A minibinder against the phosphatase-like domain of a beta-lactamase hydrolase-like protein

The target is a beta-lactamase hydrolase-like protein from Alphaproteobacteria that contains a phosphatase-like domain, and the chain used here may be just one domain of it. The site combines largely polar loops with a more hydrophobic patch on and beside the neighbouring helices.

Target sequence: MDIRKITDRYNVSPQINPEDAPAIKAAGITTVICNRPDAEVPPSHQSDAMREAVEAAGLRFEVLPITHQTMTPDRVAQQAALVDASEGPVLAYCASGTRCSILWALSQAGKQSSDAILSAVAQAGYDLGALRPTLDAAAAAQR

The starting design, a helical minibinder of 63 residues: NRKREEELRRLYARVARAAGKNPGQARLRRAAAEIVIRRDPSLFEKFKGLSPEEVMDEAFARQ

Modelled complex:
Amino acid sequence: MDIRKITDRYNVSPQINPEDAPAIKAAGITTVICNRPDAEVPPSHQSDAMREAVEAAGLRFEVLPITHQTMTPDRVAQQAALVDASEGPVLAYCASGTRCSILWALSQAGKQSSDAILSAVAQAGYDLGALRPTLDAAAAAQR
Amino acid sequence: NRKREEELRRLYARVARAAGKNPGQARLRRAAAEIVIRRDPSLFEKFKGLSPEEVMDEAFARQ
């Protein structure tokens, strides 16, 4: 199990296994967000199976699948809303954690500097420097 | 390596143009392709032979 911290409230990871759920709970996570579409994983790891395991461990489980077609302002806002609604720290997962980190970075555009956003995801292991023009444009659109 | 940088630039532009008249999506596509190739440079040769949509599908499904 590989929980990668971006902020005190937002953590990301590669694909998790159903058997990880007790350890995720023990790490202090209160909500798990699945950003990985079911088509990318076998039935054992599809959202229904993951929901059963995660909820049995006493965690909230939310599903918000992201592909290149659905990485949209609406889905970015929905991810942020799920994080805001969580009682405590969140773990979001996809294949490597990159999509989850992009969602967070885009949600922060205009709220903190692009340097701070990119530094936060970099400390979690995600080099998202190529996203800077997108972050700058999103920040400018909010001003 | 000037030739490789030009080929990368052409790949990123091809992927961005597939977003049509959506500049936000064009920027995001370009960024995603670059992020993935930086993590695994060997994907560049594979992506050269793929359509823009195939590049994006491959890039996102791995991340």

All structures and outcomes here are computed from predicted interfaces, and none is measured.

The binder engages through its second and fourth helices and its C-terminus. On helix 2, Q25 and L28 meet the target's M71, while R27, A31, E34 and I35 cover the target's L128, A130, L131 and P133. On helix 4, E53, M56, D57 and F60 gather around the target's H68. The terminal Q63 hydrogen bonds along the target's S96 to T98. Each mutant is compared with the parent sequence, meaning the best design so far.

Against the target, E53->I makes for a far worse predicted binder. The glutamate hydrogen bonds to the target's H68, which isoleucine cannot do, and the mutant has no reliable placement. That suggests the polar contact helps locate helix 4.

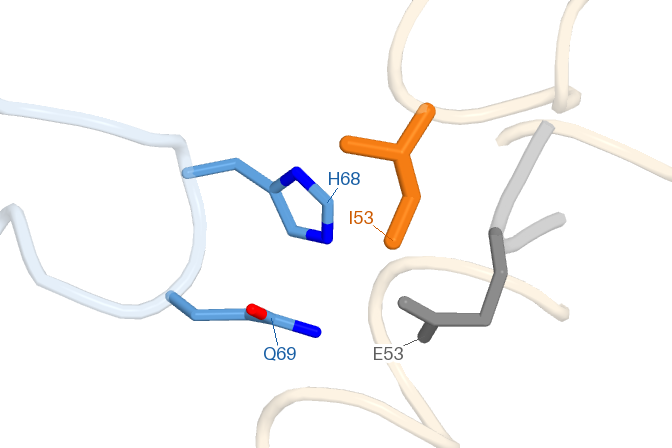
E53->I laid onto the parent's pose near the target's H68 and Q69, with the old side chain gray, the new one orange and target residues blue. Dashes in these pictures mark polar contacts in a single prediction; the text goes by what most predictions agree on, which may be fewer bonds.

When Q25->A/R29->Q/E53->P is introduced, the modelled complex is far weaker. In the parent, Q25 bonds to the target's M71 backbone and E53 to its H68, which R29 only grazes. Alanine and proline cannot supply those side-chain bonds, and proline may disturb helix 4, but the geometry is uncertain and the blame cannot be divided.

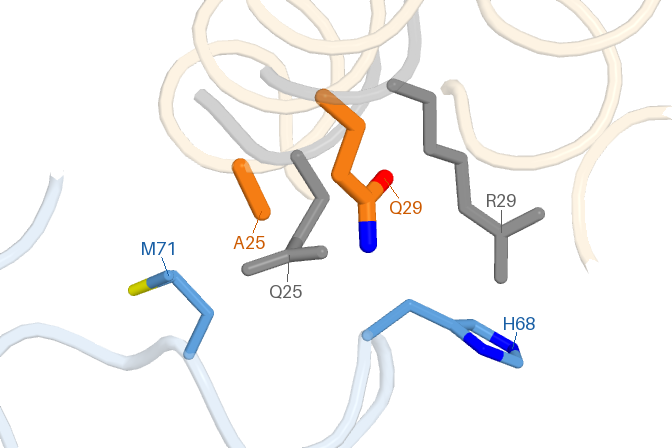
R29->Q and Q25->A laid onto the parent's pose, with the target's H68 and M71.

The verdict on F60->I is greatly reduced predicted binding. The phenylalanine lies against the target's T67, H68, M71 and R99, and its backbone bonds to R99. With isoleucine, no convincing complex forms in the model. Presumably the smaller, branched side chain cannot replace the ring's broad packing in this sequence context.

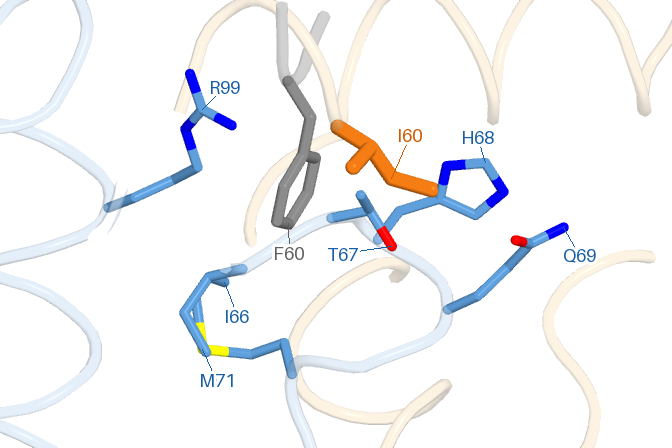
F60->I overlaid on the parent's pose among the target's T67, H68, M71 and R99.

For L28->N/I35->W/E53->Q, the computed verdict is a large loss. Asparagine puts a polar group where leucine meets the target's M71, tryptophan adds bulk where isoleucine fits against its L128 and A130, and glutamine removes the charge from a partner of its H68. Any of these could matter, and the mutant's position is too uncertain to say which.

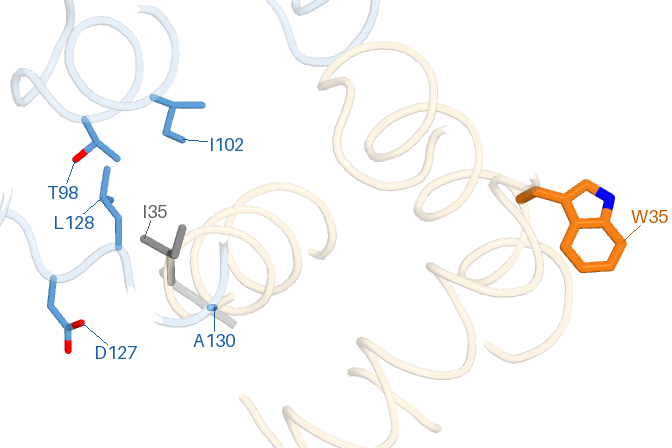
I35->W laid onto the parent's pose near the target's T98, I102, L128 and A130.

E34->I/F60->E/R62->Y is expected to make a much poorer binder. In the parent, E34 rests on the target's A130 and R62 skims its A95 and S96. The mutant cannot be placed with confidence. I suspect the cost of burying a carboxylate where F60 sat beside the target's M71, though that swap is not isolated.

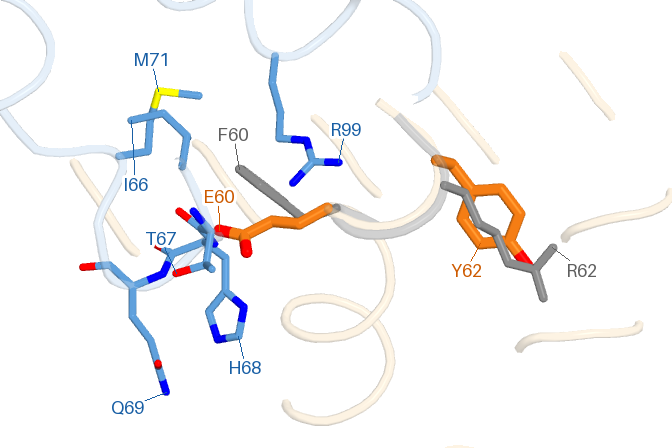
F60->E and R62->Y overlaid on the parent's pose, with the target's T67, H68, M71 and R99.

With R29->N introduced, the predicted complex is weaker. Arginine only brushes the target's H68, and asparagine makes no lasting contact. Farther off, the binder's Q63 loses its side-chain hydrogen bonds to the target's S96 and T98. That may signal a shift in how the binder sits, but the local contacts explain little.

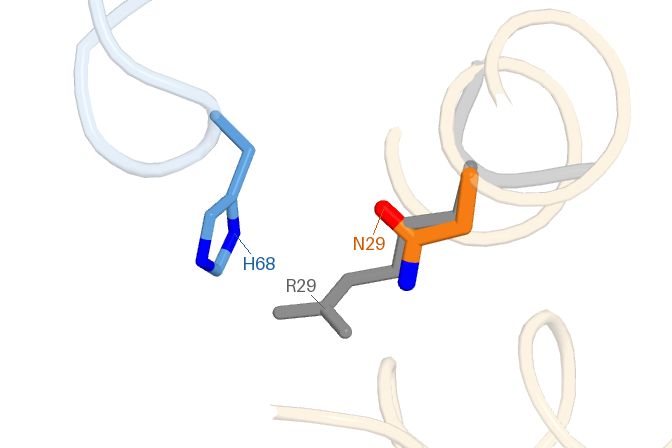
R29->N beside the target's H68.

The verdict on R27->L/L28->N/R29->Y is sharply reduced binding in the model. These swaps rewrite the stretch where R27 leans on the target's P133 and L28 on its M71, and no dependable pose remains. Both mutants carrying L28->N fare badly, consistent with a need for a hydrophobic residue there, although both carry other swaps.

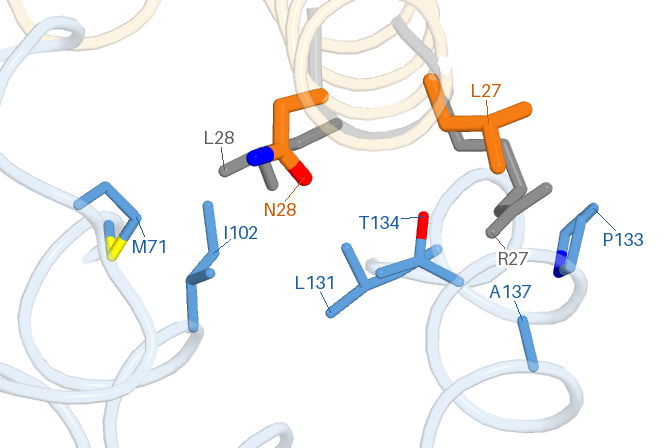
R27->L and L28->N laid onto the parent's pose, with the target's M71, L131, P133 and A137.

For A32->I/F60->I/A61->R, the predicted verdict is a gain. A32 had no steady contact, whereas I32 just reaches the target's M71 and I102. I60 keeps the packing on the target's T67 and R99 and the backbone bond to R99, but gives up packing on H68 and M71. R61 lies against the target's E40, which alanine hardly reached, bringing a positive side chain to an acidic one.

F60->I alone was very damaging, so one or both companions evidently compensate, perhaps by filling space near the target's M71 or adding a hold on its E40. All three swaps go forward as the new parent sequence.

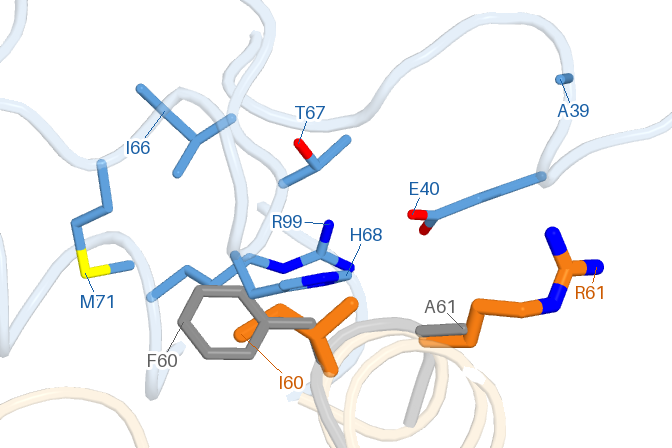
F60->I and A61->R with the target's E40, T67, H68, M71 and R99.

Against the target, G49->K makes for an essentially unchanged predicted binder. The position is on helix 3, and neither residue makes steady contact with the target, which probably explains the indifference. The parent keeps its glycine.

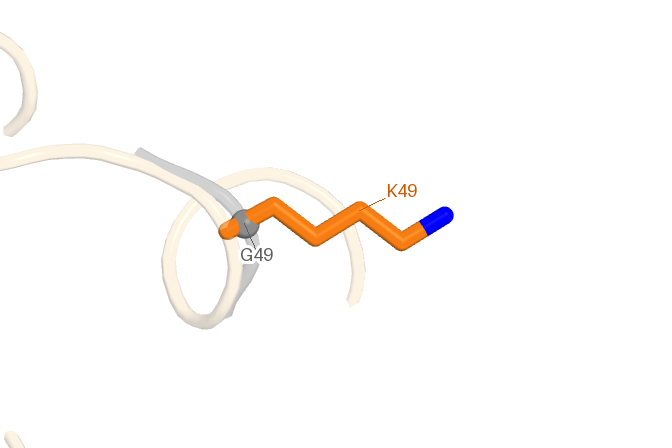
G49->K, with no target residue near enough to be drawn.

When I35->E is introduced, the computed complex is much weaker. Isoleucine sits against the target's L128 and A130, and with glutamate the binder finds no trustworthy position. A charge probably pays heavily for shedding water on this nonpolar patch, and the target's nearby D127 may repel it.

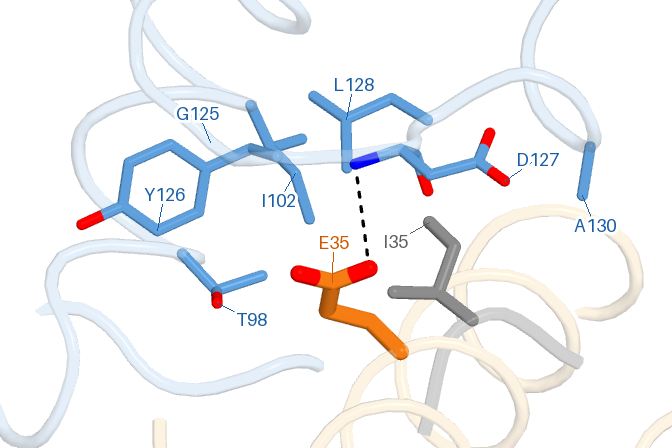
I35->E near the target's I102, D127, L128 and A130.

The verdict on D57->Q is a steep fall in predicted binding. Aspartate hydrogen bonds to the target's H68, while glutamine holds no steady contact. Since glutamine can also form hydrogen bonds, polarity alone seems insufficient, and the aspartate's shorter reach, its charge or both are likely to matter.

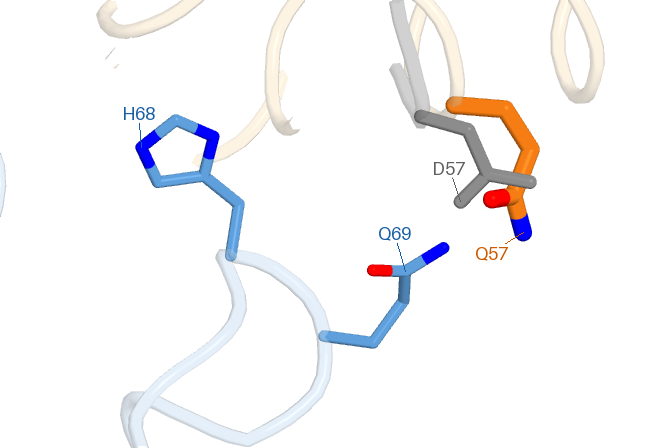
D57->Q beside the target's H68 and Q69.

For I35->R, the modelled result is a heavy loss. Arginine replaces the hydrocarbon facing the target's L128 and A130, and the binder's placement becomes unreliable despite the acidic D127 close by on the target. With both charges failing, the likelier requirement is compact, nonpolar packing.

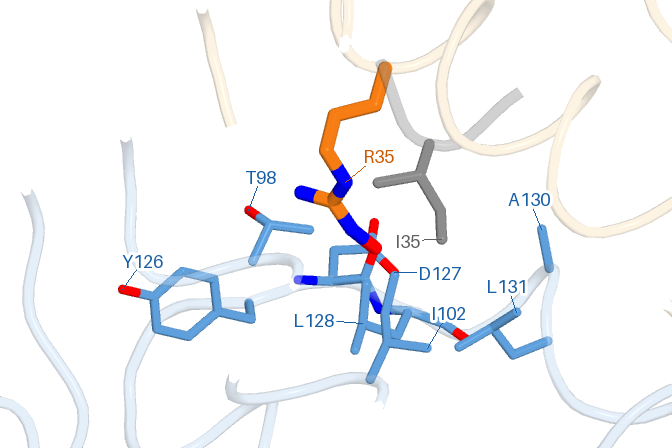
I35->R near the target's D127, L128, A130 and L131.

Q25->S is predicted to make a far worse binder. Glutamine reaches the backbone of the target's M71 with a hydrogen bond, and serine makes no persistent contact. The hydroxyl is probably too short to span the gap, leaving this end of helix 2 without its tether.

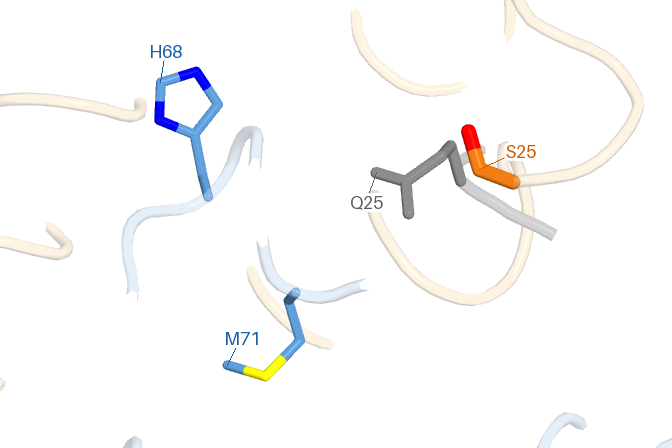
Q25->S with the target's H68 and M71.

Once R27->I/M56->G/I60->Q is introduced, the complex is expected to be far weaker. The parent residues all provide packing: R27 on the target's P133, M56 on its H68, and I60 on its T67 and R99. Glycine removes a side chain and tends to loosen helices, while glutamine makes a hydrophobic position polar. No credible pose emerges, and the effects cannot be separated.

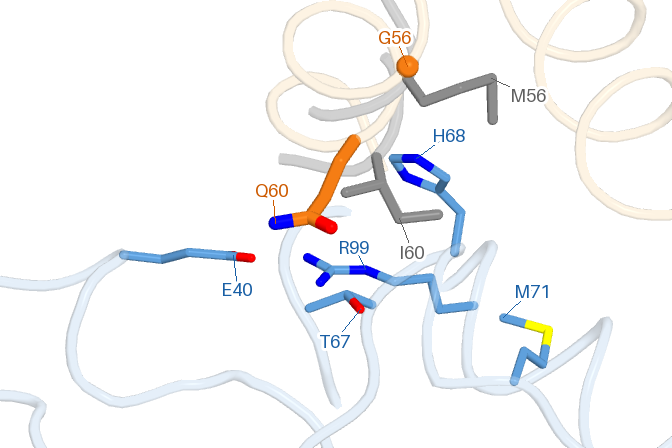
I60->Q and M56->G with the target's T67, H68, M71 and R99.

The verdict on A31->I/R39->K/R61->P is much reduced computed binding. A31 fits against the target's A130 and L131, where isoleucine may be too large. Lysine retains the positive charge of R39, which lies near the target's R4. Proline removes the arginine lying on the target's E40 and probably distorts helix 4. Without a settled pose, these remain candidate causes.

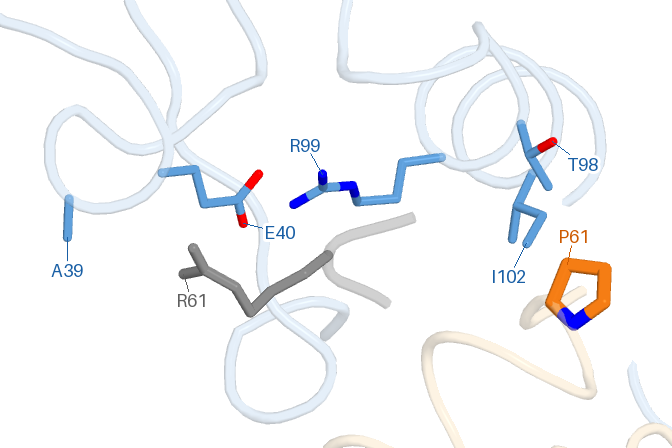
R61->P laid onto the parent's pose near the target's A39, E40 and R99.

For I35->V/E53->R/R62->M, the prediction is a large loss. Valine shortens the side chain facing the target's L128 and A130, arginine reverses the charge beside its H68, and methionine replaces a glancing contact with its A95 and S96. The binding geometry is unresolved. The charge reversal is a reasonable suspect given E53->I, but the other swaps may contribute.

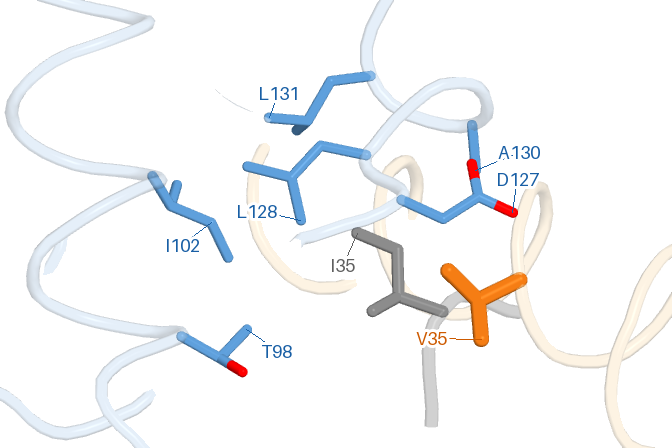
I35->V overlaid on the parent's pose near the target's I102, L128, A130 and L131.

Against the target, Q63->L makes for a better predicted binder. Leucine gives up the side-chain hydrogen bonds to the target's S96 and T98, and the backbone bond to its G97. It keeps main-chain bonds to the target's S96, T98 and R99 and still rests on T98. Elsewhere, the binder's R62 gains a backbone bond to the target's S96, while the binder's I35 loses its packing on the target's L128.

The terminus thus seems to hold mainly through its backbone, and leucine may suit the surface around the target's T98, although the contacts do not fully explain the gain. The swap is kept.

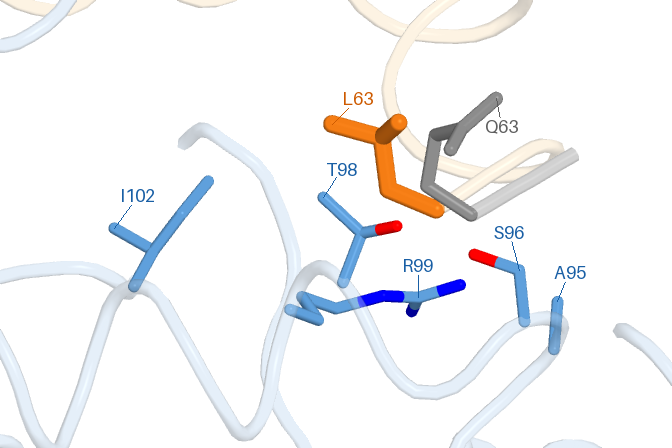
Q63->L with the target's A95, S96, T98, R99 and I102.

The best design therefore carries A32->I/F60->I/A61->R/Q63->L. It is predicted to bind far better than the start, with a confidently modelled interface.

Final sequence: NRKREEELRRLYARVARAAGKNPGQARLRRAIAEIVIRRDPSLFEKFKGLSPEEVMDEAIRRL

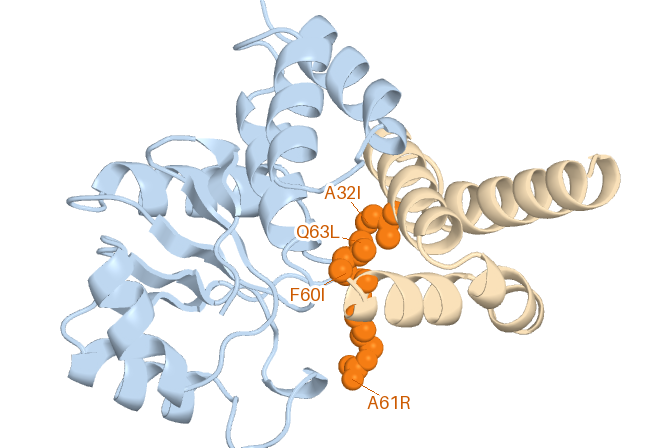
The whole final complex, with the target pale blue, the binder pale orange and side chains that differ from the start as orange spheres.

The predictions favor a binder that surrounds the target's H68, with acidic hydrogen-bond partners at E53 and D57 and hydrophobic packing from M56 and position 60. Isoleucine succeeds at 60 in the company of I32 and R61, the latter lying on the target's E40, but fails as a lone swap. Beside the target's M71, they favor glutamine's reach at 25 and probably a hydrophobic residue at 28.

Along the rest of helix 2, the preferred design keeps a small A31, a nonpolar I35 and E34 against the target's A130, with R27 across its P133 and A137. In the final model, the binder's R38 also forms a salt bridge with the target's D127, and its R39 bonds to the target's T98, though neither is tested alone. At the C-terminus, the predictions favor a leucine whose backbone pairs with the target's S96 to R99 segment. They disfavor a charge at binder position 35, a short side chain at 25, asparagine at 29 and loss of either acid at 53 or 57. On the weaker evidence of combined swaps, they also argue against glycine or proline in helix 4 and polar residues at 28 or 60.